The target is the NTP pyrophosphohydrolase MazG-like domain-containing protein from Macrococcus.

Target sequence: MSYQPHTKERNHLKRKGAKRMSKLTELTTKIEQWSIDRNLHTADPRKQMLKLGEETGELYAGIAKNNDGLIKDSIGDAVVVMTILSQQKEIDFNKLVESVEKMNWTSRNDLNGHTLTLMHHVGMLAAAFEQTGGNTHIMMRLQWVLESLIDICEALDLDLIECVELAYNEIKDRKGKMIDGVFVKEADLQEVER

Starting minibinder sequence: STAEELARRLRRLAEAMEDPDFDYEALAERFRTYRAFDDVYDGVVDAFIRRNYSPEDAERVRRLGRAFGFSEDLVELVASTLE

Modelled complex:
């Protein structure tokens, strides 16, 4: 298996038009606000990184078992997690999304190769938390994780935007962590449950 | 150690990139294998960070990123963190 970055031409996002691209940015903006409303954007980024590992691990399981529902859920959830992690690290995730949408690439039909590349970048993203130089390394790895998710979507004939939309619709209906009909997030600031 | 030798090689590469005639495309061609070019780019950026980079280093990062085939927006986002 070989990875040839200079042969990447990705046209799938462009084929869906500008309205679909504004839709992805609209979704990530809504996820950012959802996170702010619940103070998730100020939570521990190391724990958020573990959550990304969990969601991508579920993606690997979905791919290995041909479980389409798990695949779609995991991809959408991973992007939600990356959006929140970016906020916690003060990285503008919407700029990374815009960068990817401007790339002129054609994804290779190599699902297993893309999955291994995703595993590599997720691992290097985790390692970047310990690198000197602030968030530069984290930002690069976040973009390459996003690119790998797009490559996987292309290989599976899935639309990343639809996966993210599904994930956002699920979290918005959940209304955060409800206890007896009350949003718990303010209780988290004062220690949950007496 | 092997990690110390890698760091020295990356630092020397960063110093070599100060030559206005440095061949960015030749370097990119040597690292066209799987994961080699992204890890090398990350390592060179790290070497610039460690040497207390200059605005000229941001331009070197742009030229290297373009040679590696990264998108212009990623290249600019990375370079802006060095300015």
């Amino acid at each position: 298996m070989s990875y040839q970055p200079h042969t990447k031409e990705r046209n799938h996002l462009k084929r869906k038009g500008a309205k679909r691209m504004s839709k992805l940015t609209e979704l990530t903006t809504k996820i950012e606000q959802w996170s702010i409303d619940r103070n998730l954007h100020t939570a521990d980024p190391r724990k958020q990184m573990l959550k990304l590992g969990e969601e991508t691990g579920e993606l690997y399981a979905g791919i290995a078992k041909n479980n389409d529902g798990l695949i779609k859920d995991s991809i959408g959830d991973a992007v939600v997690v990356m959006t929140i992690l970016s906020q916690q690290k003060e990285i503008d995730f919407n700029k990374l999304v815009e960068s990817v949408e401007k790339m002129n690439w054609t994804s290779r039909n190599d699902l297993n190769g893309h999955t291994l590349t995703l595993m590599h970048h997720v691992g290097m993203l985790a390692a970047a938390f310990e690198q000197t130089g602030g968030n530069t390394h984290i930002m690069m790895r976040l973009q390459w994780v996003l690119e790998s998710l797009i490559d996987i979507c292309e290989a599976l004939d899935l639309d990343l935007i639809e996966c993210v939309e599904l994930a956002y619709n699920e979290i918005k209906d959940r209304k955060g962590k409800m206890i007896d009909g009350v949003f718990v997030k303010e209780a988290d600031l004062q220690e949950v449950e007496r | 150690s092997t990690a110390e030798e890698l760091a020295r090689r990356l630092r020397r590469l960063a110093e070599a990139m100060e030559d206005p005639d440095f061949d960015y495309e030749a370097l990119a061609e040597r690292f066209r294998t799987y994961r080699a070019f992204d890890d090398v780019y990350d390592g060179v950026v790290d070497a610039f960070i460690r040497r207390n980079y200059s605005p000229e280093d941001a331009e070197r990062v742009r030229r290297l990123g373009r040679a590696f085939g990264f998108s212009e927006d990623l290249v600019e986002l990375v370079a802006s963190t060095l300015e």

Nothing here is measured: all structures and effects on binding are a model's predictions.

## Candidate 1: Phe37Tyr

Problem: Each change is made to the best binder so far, the template. Phe37, in helix 3, has no steady target contact. Is Phe37Tyr predicted to bind better?

Solution: No, worse. The model cannot place this candidate confidently, and the contacts do not explain why a hydroxyl hurts.

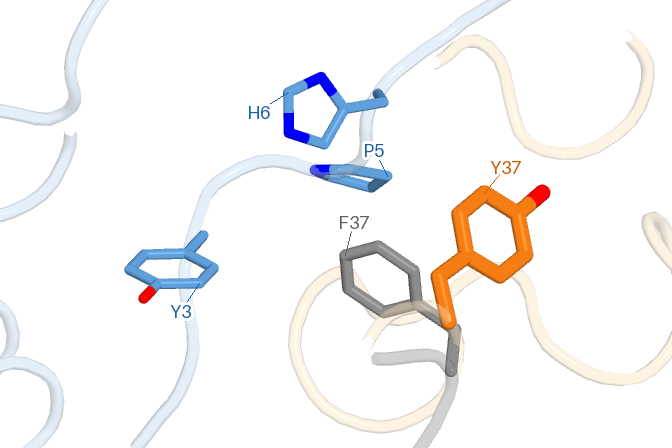
Phe37Tyr, with the old side chain gray, the new one orange, and target Tyr3, Pro5 and His6 blue. Each close-up shows one of several predicted models, with close polar atoms joined by dashes; the text follows the consensus of the predictions, so the two can differ.

## Candidate 2: Asp39Trp

Problem: Asp39, in helix 3, hydrogen-bonds to target His120 and forms a salt bridge with target Arg141. Does Asp39Trp hold on as well in the model?

Solution: No, far less well. No reliable pose emerges, probably because a bulky, neutral ring cannot replace a small carboxylate here.

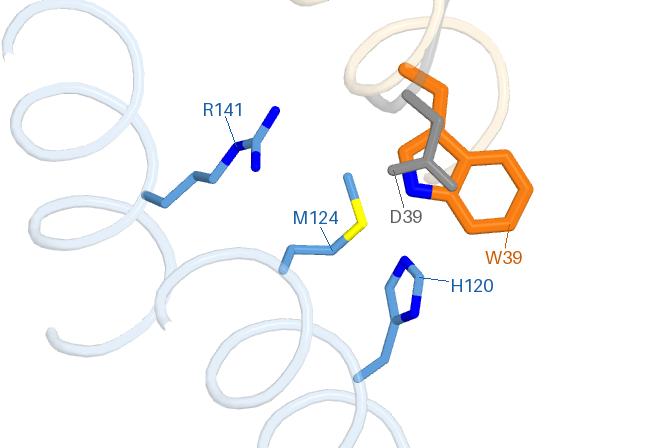
Asp39Trp with target His120, Met124 and Arg141.

## Candidate 3: Asp39Glu and Asp73Ile

Problem: Asp39 pairs with target His120 and Arg141. Asp73, in helix 5, touches target Ser99 and salt-bridges to Lys102. Will Asp39Glu with Asp73Ile strengthen predicted binding?

Solution: Yes, greatly, and this becomes the template. The pose shifts, and Glu39 keeps only the His120 bond. Ile73 lies against target Lys95, Glu98, Ser99 and Lys102, whose carbon segments may suit a nonpolar neighbor. This candidate alone cannot separate the two changes.

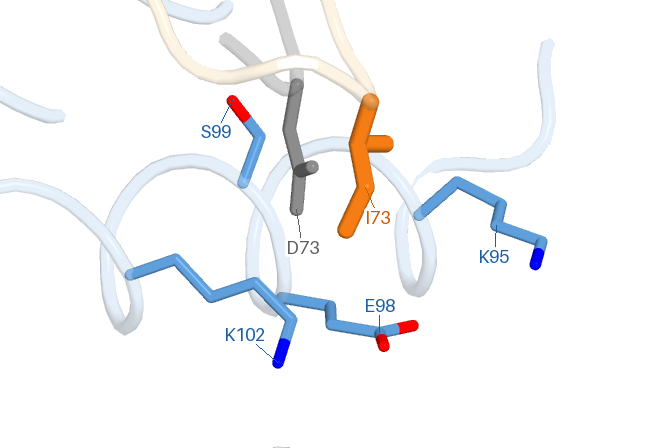
Asp73Ile with target Lys95, Glu98, Ser99 and Lys102.

## Candidate 4: Glu39Asp

Problem: Glu39 hydrogen-bonds to target His120. Is the reversal, Glu39Asp, predicted to be the better binder?

Solution: Yes, and it is carried forward. In a shifted pose, Asp39 both bonds to and rests against His120, while binder Phe70 meets target Trp144. The shorter acid seems to fit more snugly. Only Asp73Ile now differs from the start, so it accounts for the large gain.

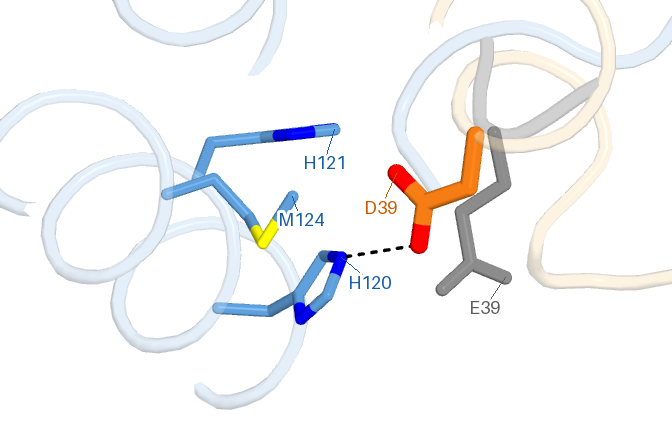
Glu39Asp with target His120, His121 and Met124.

## Candidate 5: Asp39Asn

Problem: Asp39 touches and hydrogen-bonds to target His120. Is Asp39Asn expected to hold on as well?

Solution: No, less well. Asn39 keeps the bond but loses the packing. Since the two are similar in size, negative charge probably matters, perhaps because target Arg141 is nearby.

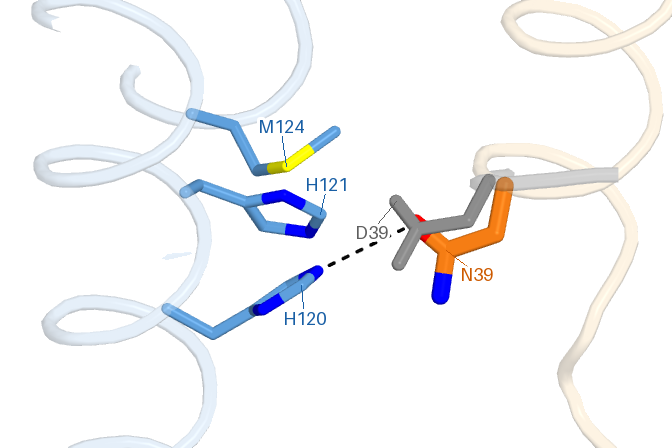
Asp39Asn with target His120, His121 and Met124.

## Candidate 6: Thr33Phe

Problem: Thr33, in a binder loop, grazes target Gln4 and His6. Will Thr33Phe engage the target more strongly in the model?

Solution: No, about as strongly, so the template stays. Phe33 only brushes target Ser2, probably burying little of its ring. Elsewhere, binder Asp39 regains its salt bridge without a net benefit.

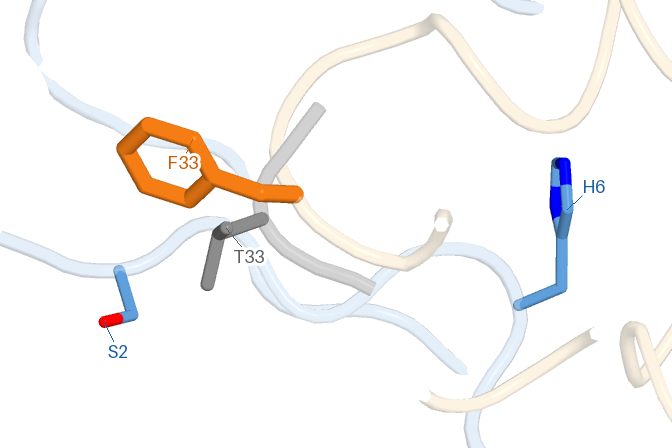
Thr33Phe with target Ser2 and His6.

## Candidate 7: Arg35Tyr and Phe68His

Problem: Arg35, in helix 3, touches target Met1, while Phe68, in helix 4, has no lasting target contact. Is Arg35Tyr with Phe68His predicted to bind better?

Solution: No, far worse. The binder's placement becomes uncertain. Losing a charge, making a hydrophobic position polar, or both could be responsible.

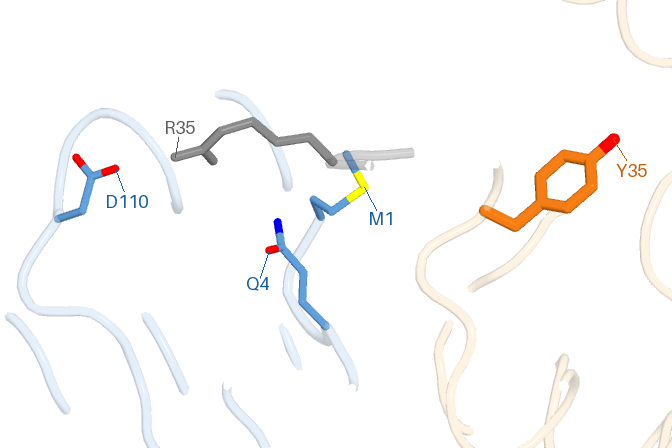
Arg35Tyr, laid onto the template's pose, with target Met1, Gln4 and Asp110.

## Candidate 8: Phe68Tyr

Problem: Phe68 has no consistent partner on the target. Does Phe68Tyr preserve the predicted hold?

Solution: No, it holds on far less well, with no dependable pose. Target contacts offer no explanation, though the hydroxyl might disturb the binder's own packing.

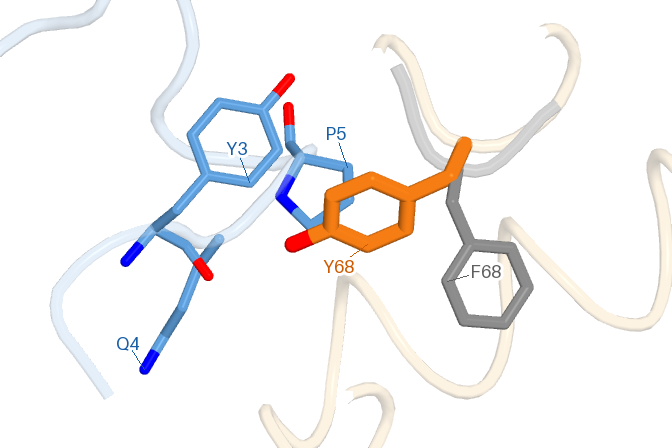
Phe68Tyr, laid onto the template's pose, with target Tyr3, Gln4 and Pro5.

## Candidate 9: Tyr41Phe

Problem: Tyr41, in helix 3, rests against target Met140. Will Tyr41Phe make modelled binding stronger?

Solution: No, it is about as strong, and Tyr41 stays. Phe41 touches target Met140 and Trp144, suggesting that the ring does the work and the hydroxyl is dispensable.

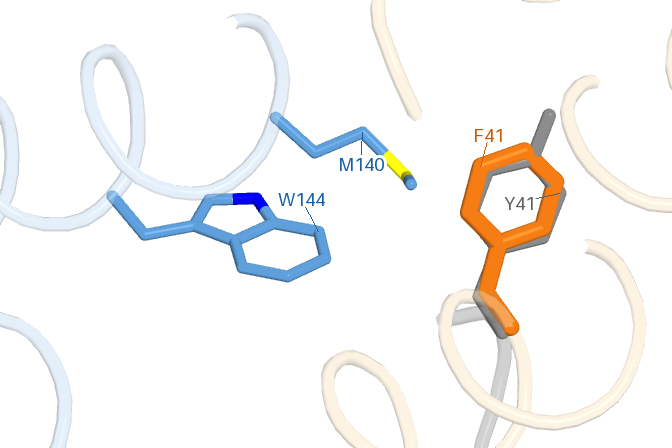
Tyr41Phe with target Met140 and Trp144.

## Candidate 10: Val78Thr

Problem: Val78, in helix 5, also contacts target Met140. Is Val78Thr predicted to be the better binder?

Solution: No, worse. Thr78 keeps the contact and a similar shape, but its hydroxyl is probably a poor neighbor for nonpolar methionine.

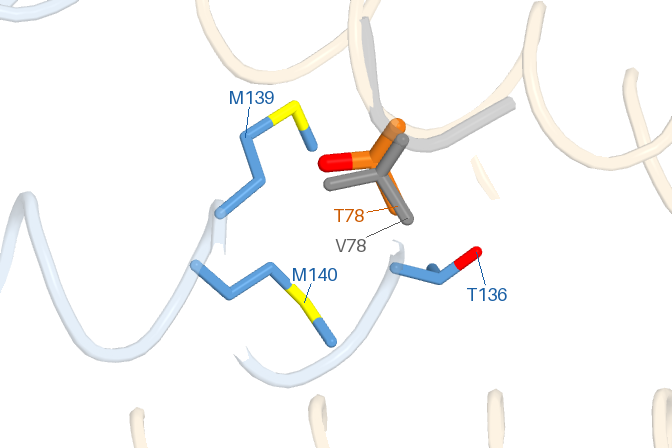
Val78Thr with target Thr136, Met139 and Met140.

## Candidate 11: Tyr41Ile and Phe70Val

Problem: Tyr41 lies against target Met140, and loop residue Phe70 against target Trp144. With Tyr41Ile and Phe70Val, is the binder expected to hold on as well?

Solution: No, far less well. The model finds no convincing arrangement. Smaller, branched side chains may fail to fill the space of the rings, though neither change is tested alone.

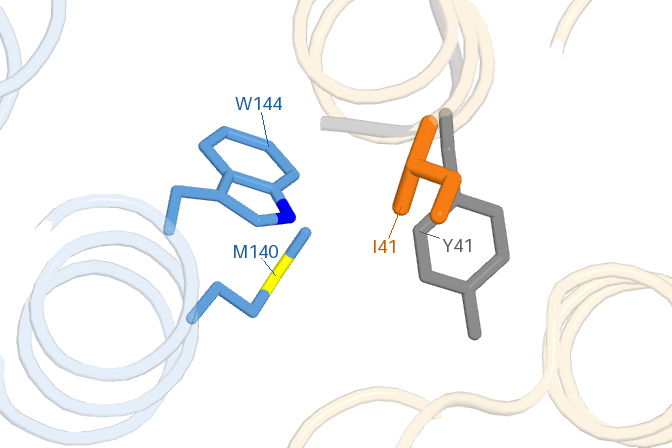
Tyr41Ile with target Met140 and Trp144.

## Candidate 12: Val45Leu

Problem: Val45, in helix 3, sits against target Met140. Will Val45Leu let the modelled binder engage more strongly?

Solution: No, far less strongly. Leu45 reaches target Thr136, His137 and Met140, and contacts appear elsewhere too. These gains do not explain the drop, but leucine may crowd a site sized for valine.

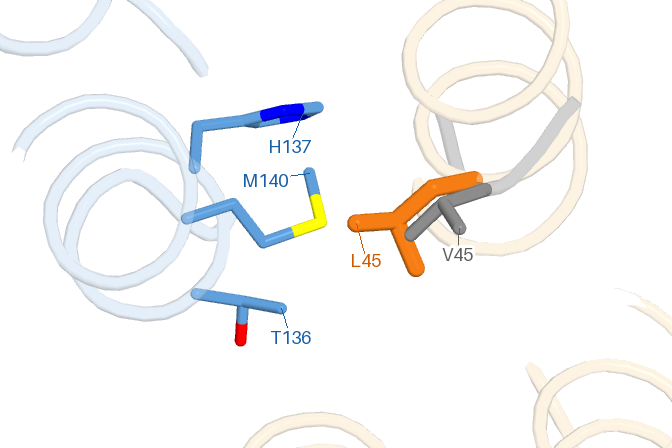
Val45Leu with target Thr136, His137 and Met140.

## Candidate 13: Asp38Glu

Problem: Asp38, in helix 3, touches target Trp144 and lies near the like charge of target Glu147. Is Asp38Glu predicted to bind better?

Solution: Yes, and it becomes the template. The pose shifts, Glu38 contacts target His121 and Trp144, and binder Asp39 recovers its salt bridge to target Arg141. The extra length probably reaches His121 while easing repulsion from Glu147.

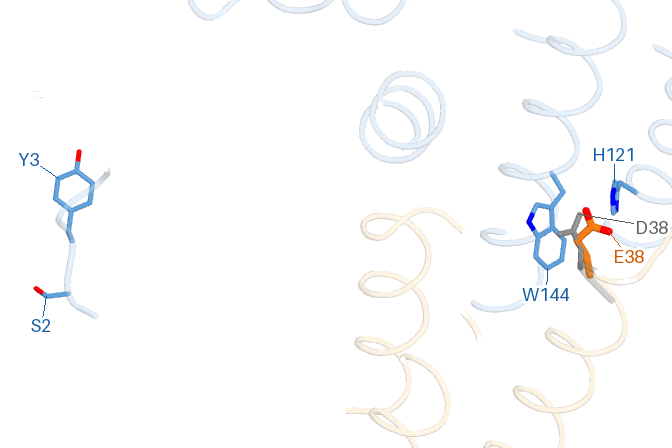
Asp38Glu with target Ser2, Tyr3, His121 and Trp144.

## Candidate 14: Glu38Gln and Ile49Met

Problem: Glu38 meets target His121 and Trp144. Farther along helix 3, Ile49 meets target Gly133 and Thr136. Do Glu38Gln and Ile49Met together maintain the predicted hold?

Solution: Yes, and they improve it, so both are kept. Gln38 adds a hydrogen bond to His121, Met49 keeps isoleucine's partners, and binder Tyr34 gains a hydrogen bond to target Glu147. A neutral amide may suit the vicinity of Glu147, but either change could supply the gain.

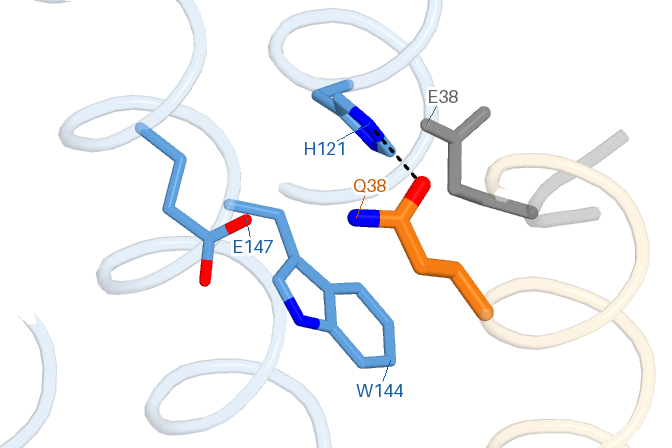
Glu38Gln with target His121, Trp144 and Glu147.

## Candidate 15: Gln38Leu

Problem: Gln38 lies against target His121 and Trp144, hydrogen-bonding to the histidine. Will Gln38Leu strengthen computed binding?

Solution: No, it greatly weakens it. Leu38 touches both rings but cannot make the hydrogen bond, and binder Asp39 loses its salt bridge. Packing alone apparently cannot replace these polar contacts.

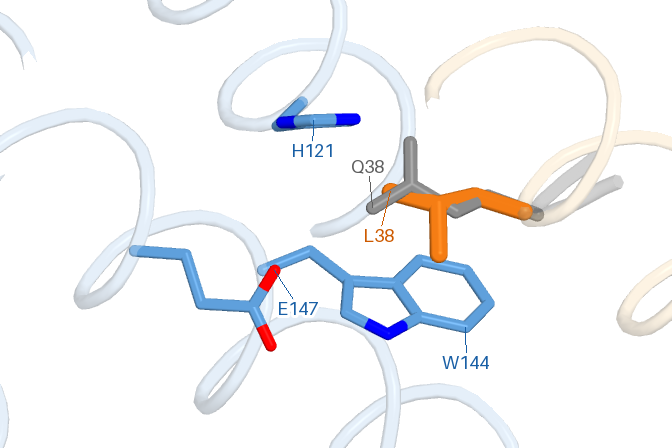
Gln38Leu with target His121, Trp144 and Glu147.

## What the predictions favor

The best design is candidate 14, carrying Asp38Gln, Ile49Met and Asp73Ile relative to the start. It is predicted to bind far better, with a confidently modelled interface.

Final sequence: STAEELARRLRRLAEAMEDPDFDYEALAERFRTYRAFQDVYDGVVDAFMRRNYSPEDAERVRRLGRAFGFSEILVELVASTLE

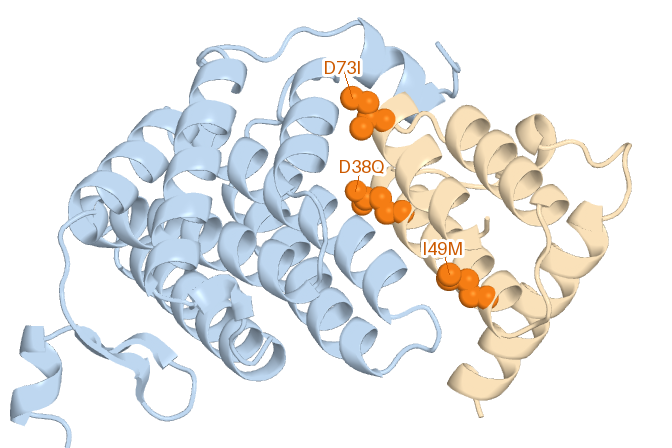
The final complex, with the target pale blue, the binder pale orange and side chains that differ from the start as orange spheres.

The predictions favor a hydrophobic center, in which binder Tyr41, Val45, Phe70, Leu74, Leu77 and Val78 cover target Met139, Met140 and Trp144. Tyrosine or phenylalanine serves at binder position 41, and valine is preferred at 45 and 78. At 73, nonpolar isoleucine beats aspartate despite giving up a salt bridge.

Beside this center, they favor closely matched polar groups on helix 3. Position 38 does best in the design with glutamine, which is long, neutral and bonded to target His121. Position 39 wants a short acid for target His120 and Arg141. Binder Asp42 and Asp46 bond to target His137, though neither is varied.

The predictions argue against extra bulk at binder positions 39 and 45, removing the charge at 39, leucine at 38, a hydroxyl at 78, and losing the rings at 41 and 70 together. They also favor leaving Phe37 and Phe68 alone: neither steadily touches the target, yet tyrosine at either weakens predicted binding.